Student: Which surface of the target does this minibinder cover?

Tutor: The site in question is a helix, the strand beside it and nearby loops on a NUDIX hydrolase from Reinekea. None of these binders has been made or assayed, so every structure and outcome is a prediction.

Student: Here is the target: MSLNSLSKLKPCDLSAIELAQYPANNMANSQLHWAVIVARYQNQWVFVKHKDRTTLESPGGKREPGETIGECAHRELFEETGATNFNLEPMATYAIKLPHGELSYGQLFFASIDSLGPLPSSEIEKVVCSSKYPDAHTYPNVHPFLLDQVKNKLNLA

And here is the starting binder: MTVEEFIKALEEMIEENARILAKLAEYYKKHLSEEEAAENLANHALNFARQELRAIREFIEEQARQ

Co-folded model of the target and the binder:
């Protein structure tokens, strides 16, 4: 479950994280702990609201043992949004600087969703589709940067 | 990237995509009708094939520019 891995750290702890981009091609799956998915559905951005939070975030989560980061991303997208027909592509590797200076590495994905179904997860309150990026983010020092990388790579306004 | 390195990376991509499809089938079996699961899995298989082909095309184009 994506937010369970991040829930070990309070959102304020993550606000101190320095973001760094690392070469994607040379990192083993065992080094990639997080998948974050910037998703679009019907020309809108897709965000999720966790029951425990007051803010919105991109779908995503921590890689489970025995899972590749691509497997993690596909599972998390389905689990957190109910997306069933979608295309999901890797975009970049990124790093989050944890409060004690350690780096934690993740993979950024872009998803083009064609079909949303019922939510399979009990931890998500709702899925929010919006033409605008939210003013308040669960991870304000991470997700706006990742969204911008997807927008730039896809040449979106 | 050498041809040998690319072929190894492509093989890994194909194998990973096959594992993803198998795991999606398990998840869909729990949550979707048989018809919905089959349709969505077929679409994913097609999308994976397109991704794999695009990787080959990009590698060939990269080699031609050198």

What does the change N47P, in the binder's second helix, do?

Tutor: Predicted affinity falls. Neither the start nor this variant settles into a reliable pose, so contacts cannot explain it, though proline generally disrupts helices.

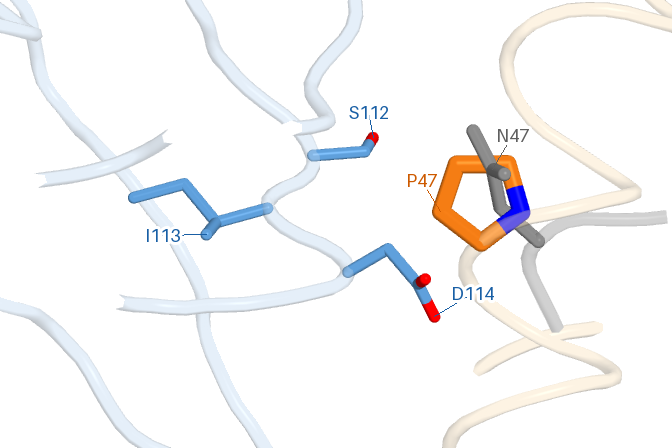
N47P near target S112, I113 and D114, with the old binder laid onto the new pose, the old side chain gray, the new one orange and target residues blue. Here and below, any dashes link polar atoms that lie close in one sampled model; some don't hold up in repeat predictions, and the text doesn't count them.

Student: And N43G, one turn earlier?

Tutor: Predicted binding is weaker. The pose is still uncertain, but glycine's flexibility may loosen the helix.

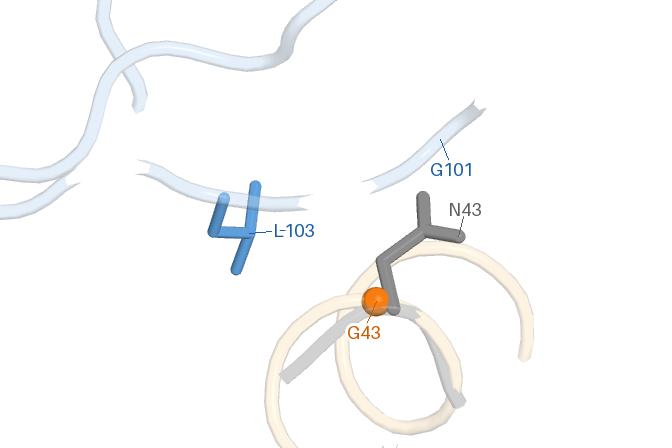
N43G near target G101 and L103, with the old binder overlaid on the new pose.

Student: What about I20A, in the first helix?

Tutor: It is expected to hurt. Alanine gives up hydrophobic bulk, though there are no trustworthy contacts to compare.

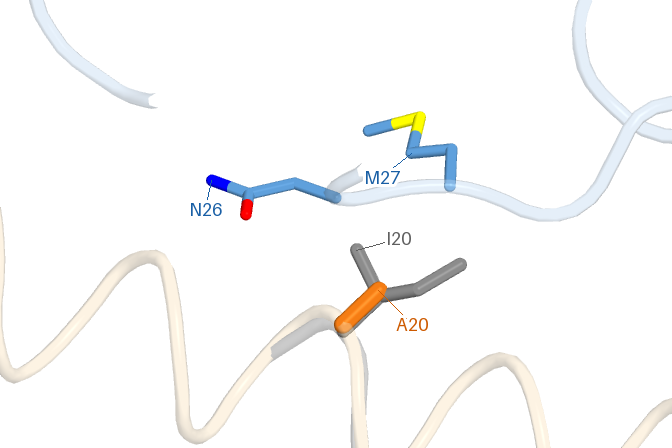
I20A near target N26 and M27, with the old binder overlaid on the new pose.

Student: L24A, a turn further along?

Tutor: Predicted affinity falls. This also trims a nonpolar side chain, and the binder's placement stays unresolved.

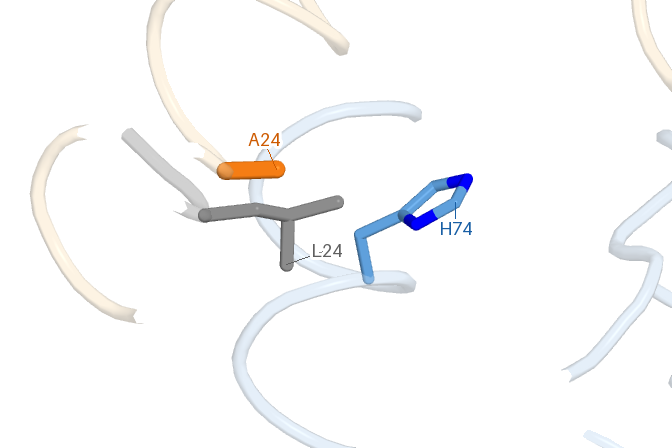
L24A beside target H74.

Student: Suppose position 47 takes a ring, with N47H?

Tutor: Predicted binding is weaker. Histidine can form hydrogen bonds, as asparagine can, but no dependable pose shows why it fares worse.

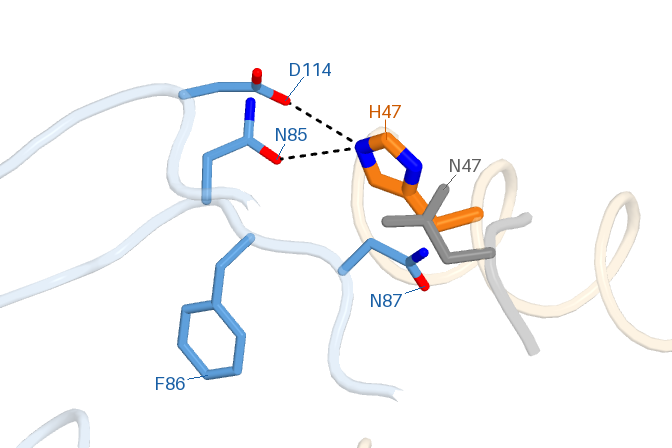
N47H with target N85, F86, N87 and D114.

Student: How does I20V fare?

Tutor: It is expected to hurt. Valine keeps the branching and loses a carbon, which might cost packing, but the docking remains unclear.

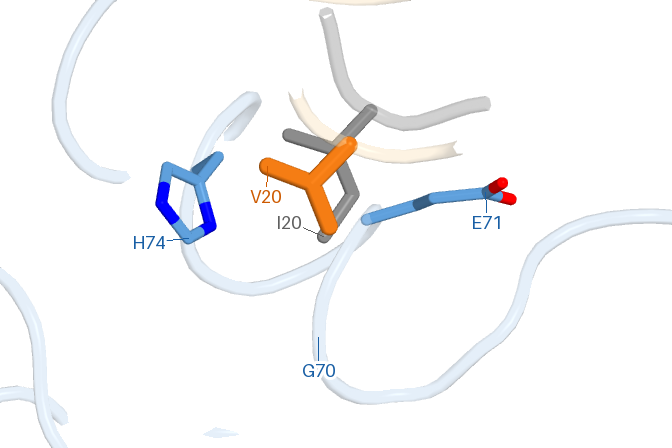
I20V with target G70, E71 and H74.

Student: E16T, in the first helix?

Tutor: Predicted affinity falls. Threonine is shorter, uncharged and less suited to helices, and without a settled pose I cannot separate those effects.

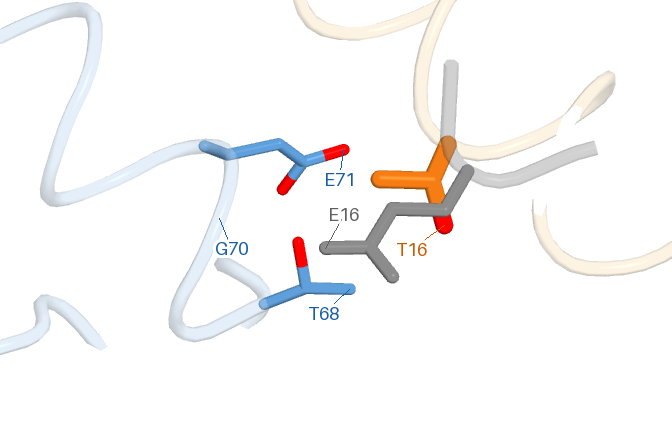
E16T with target T68, G70 and E71.

Student: And E16V?

Tutor: Predicted binding is weaker. Valine removes the polar group altogether, again with no reliable contacts to read. The start remains the running best.

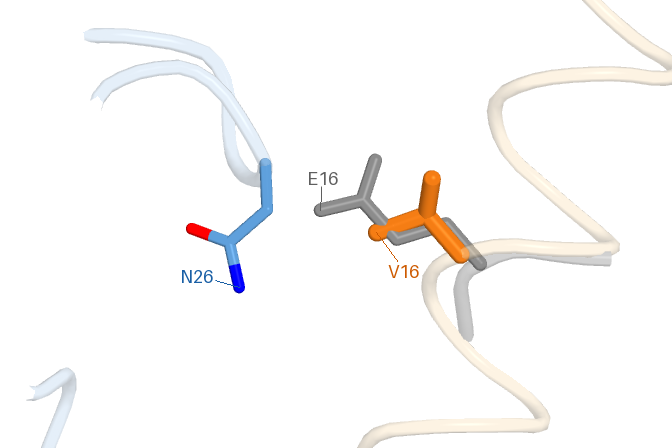
E16V near target N26, with the old binder overlaid on the new pose.

Student: What happens with H44N, in the second helix?

Tutor: Predicted affinity rises. With histidine there was no credible pose, whereas asparagine now grazes the target's strand at T84 and F86. The smaller side chain may let the helix approach, although such light contact explains little. This becomes the running best.

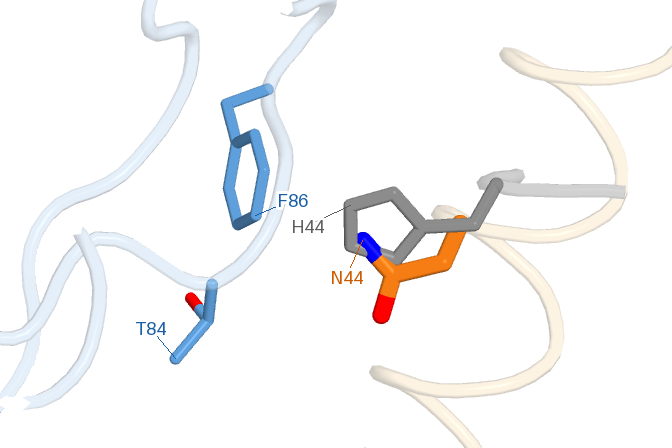
H44N with target T84 and F86.

Student: On that background, what does Y28F do in the first helix?

Tutor: Predicted binding is much stronger. Tyrosine lay against target F78, and phenylalanine keeps that contact while also meeting target T84. Binder N40 gains a hydrogen bond to T84, and binder N44 gains one to its backbone, while binder Q51 loses its packing against target E89. Removing the hydroxyl probably lets the ring sit more snugly and both helices settle around T84. The change is carried forward.

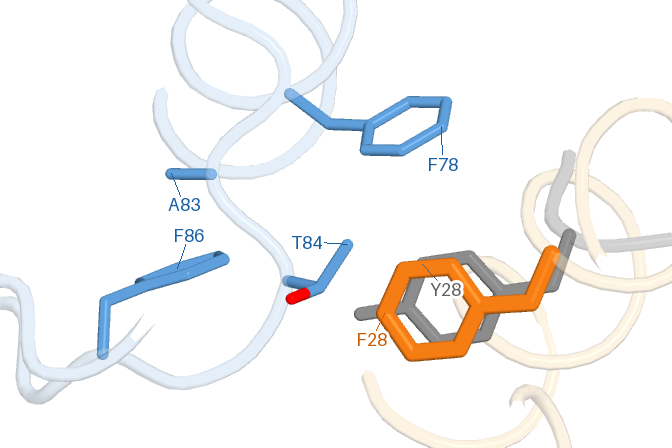
Y28F with target F78, A83, T84 and F86.

Student: And Y27L, next door?

Tutor: It is expected to help. Leucine rests on target R75 and F78, as tyrosine did. Meanwhile binder K23 gains a salt bridge to target E67 and packs against target E71, though it also nears the like charge of R75. The smaller nonpolar side chain may preserve the packing while letting that lysine move into place. This joins H44N and Y28F in the running best.

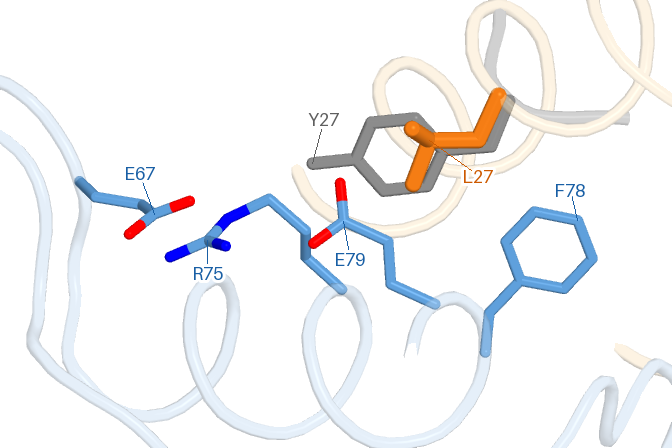
Y27L with target E67, R75, F78 and E79.

Student: What about F48L, in the second helix?

Tutor: Predicted affinity is essentially unchanged. Phenylalanine sits against target H74, leucine only brushes it, and binder K23 loses its packing on target E71. Those contacts seem to add little on balance. The running best keeps F48.

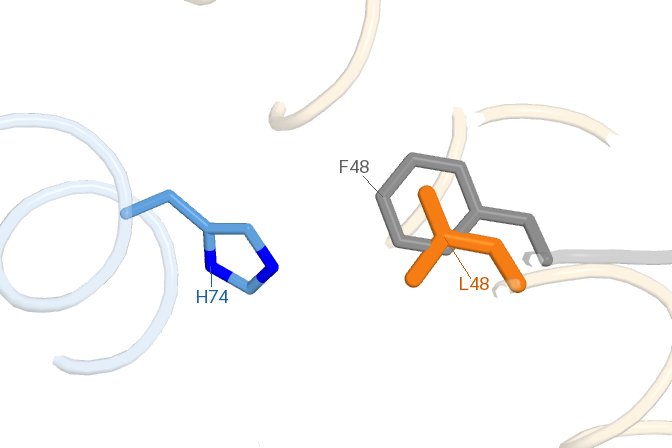
F48L beside target H74.

Student: How does N44R do?

Tutor: Predicted affinity falls sharply. Asparagine hydrogen-bonded to the backbone of target T84, while arginine reaches target F86, packing on it and bonding to its backbone. Elsewhere, binder L32 comes off T84, and binder N47 and Q51 lose their hydrogen bonds to target N85 and N87. The long side chain probably shifts the helix along or away from the strand. Since histidine also fares worse than asparagine, this spot seems to favor a compact residue.

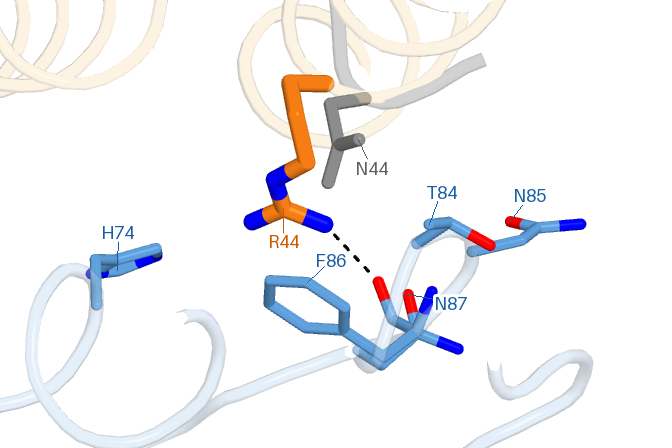
N44R with target H74, T84, N85, F86 and N87.

Student: What if the step is L27D?

Tutor: Predicted binding is far weaker. Leucine covered target R75 and F78, but aspartate touches only F78 and forms no salt bridge with the arginine. Binder I20 loses target G70, and binder K23 loses both its bridge to E67 and its packing on E71. As tyrosine and leucine both packed on R75, this patch appears to want nonpolar cover, which a short, charged group cannot supply.

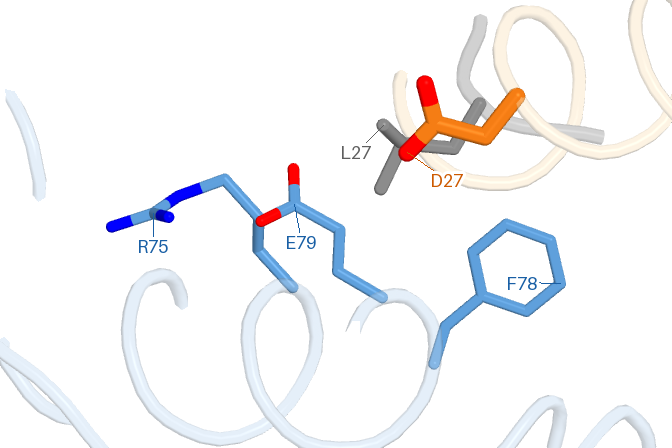
L27D with target R75, F78 and E79.

Student: And E16I?

Tutor: It is expected to hurt badly. Glutamate packs against target T68 and hydrogen-bonds to it, whereas isoleucine makes no lasting contact with the target. Threonine and valine also lost ground, although without reliable poses. All three branch close to the backbone and lack glutamate's long polar reach, so the cost may involve both that bond and helix stability.

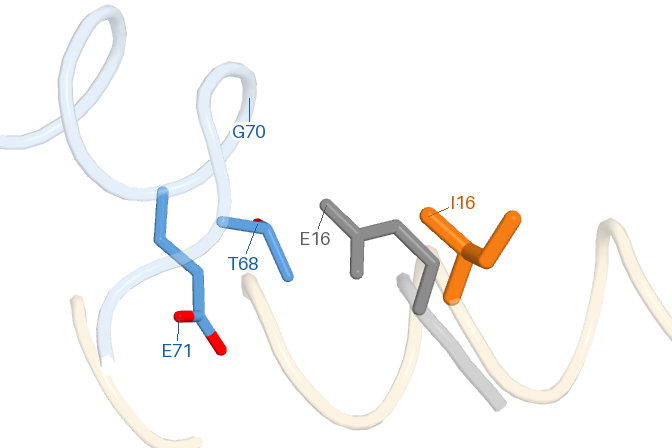
E16I with target T68, G70 and E71.

Student: What does I20L do?

Tutor: Predicted affinity falls. Both isomers lie against target G70, E71 and H74, but with leucine, binder E16 no longer packs on target T68. Glycine leaves a shallow opening on the target's helix, and isoleucine may fit it best. That would agree with the earlier losses for the smaller alanine and valine.

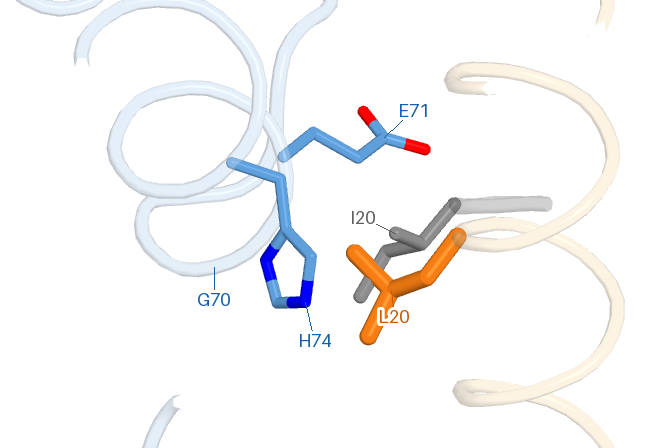
I20L with target G70, E71 and H74.

Student: And R19M, just before it?

Tutor: Predicted binding is weaker. Arginine packs on target E71, forms a salt bridge with it and hydrogen-bonds to the backbone of target G66. Methionine keeps only the packing, which suggests that the charged tip matters beyond the long chain carrying it.

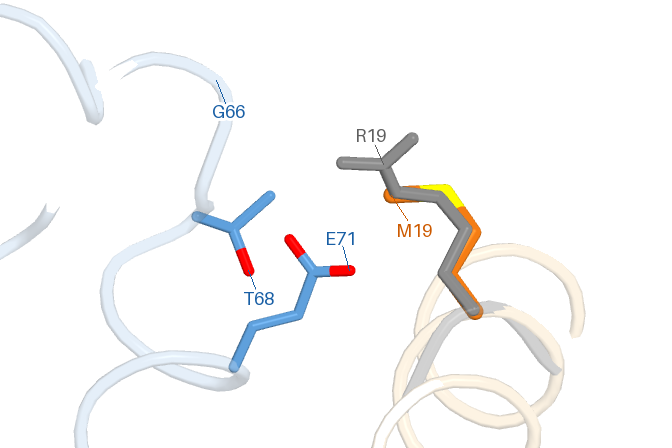
R19M with target G66, T68 and E71.

Student: Which design comes out best overall?

Tutor: The one carrying H44N, Y28F and Y27L. It has a confidently modelled interface and much stronger predicted binding than the start.

Its sequence is: MTVEEFIKALEEMIEENARILAKLAELFKKHLSEEEAAENLANNALNFARQELRAIREFIEEQARQ

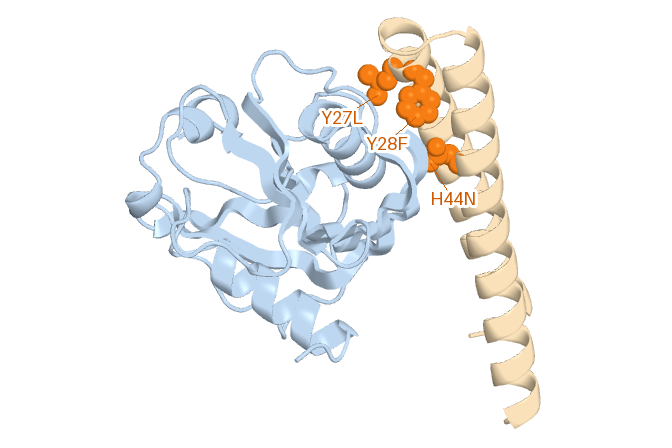
The whole final complex, with the target pale blue, the binder pale orange and the side chains that differ from the start shown as orange spheres.

Student: So what does this target want from a binder?

Tutor: The predictions favor a nonpolar center with polar contacts on either side. In the center, binder I20 fits against target G70, E71 and H74, binder L24 against H74 and F86, binder L27 against R75 and F78, and binder F28 against F78 and T84. Leucine at 27 and phenylalanine at 28 each do better than tyrosine, while position 48 accepts either.

On one side, long polar side chains are favored: binder E16 for target T68, binder R19 for G66 and E71, and binder K23 for E67. On the other, the amides of binder N40, N44, N47 and Q51 hydrogen-bond along the target's strand from T84 to N87. The roles of K23, N40 and Q51 rest on modelled contacts alone, since none was changed.

The predictions argue against bulk at 44, aspartate at 27, a reshaped side chain at 20, and loss of the charged tips at 16 and 19. With less structural evidence, they also disfavor alanine at 24, glycine at 43, and proline or histidine at 47.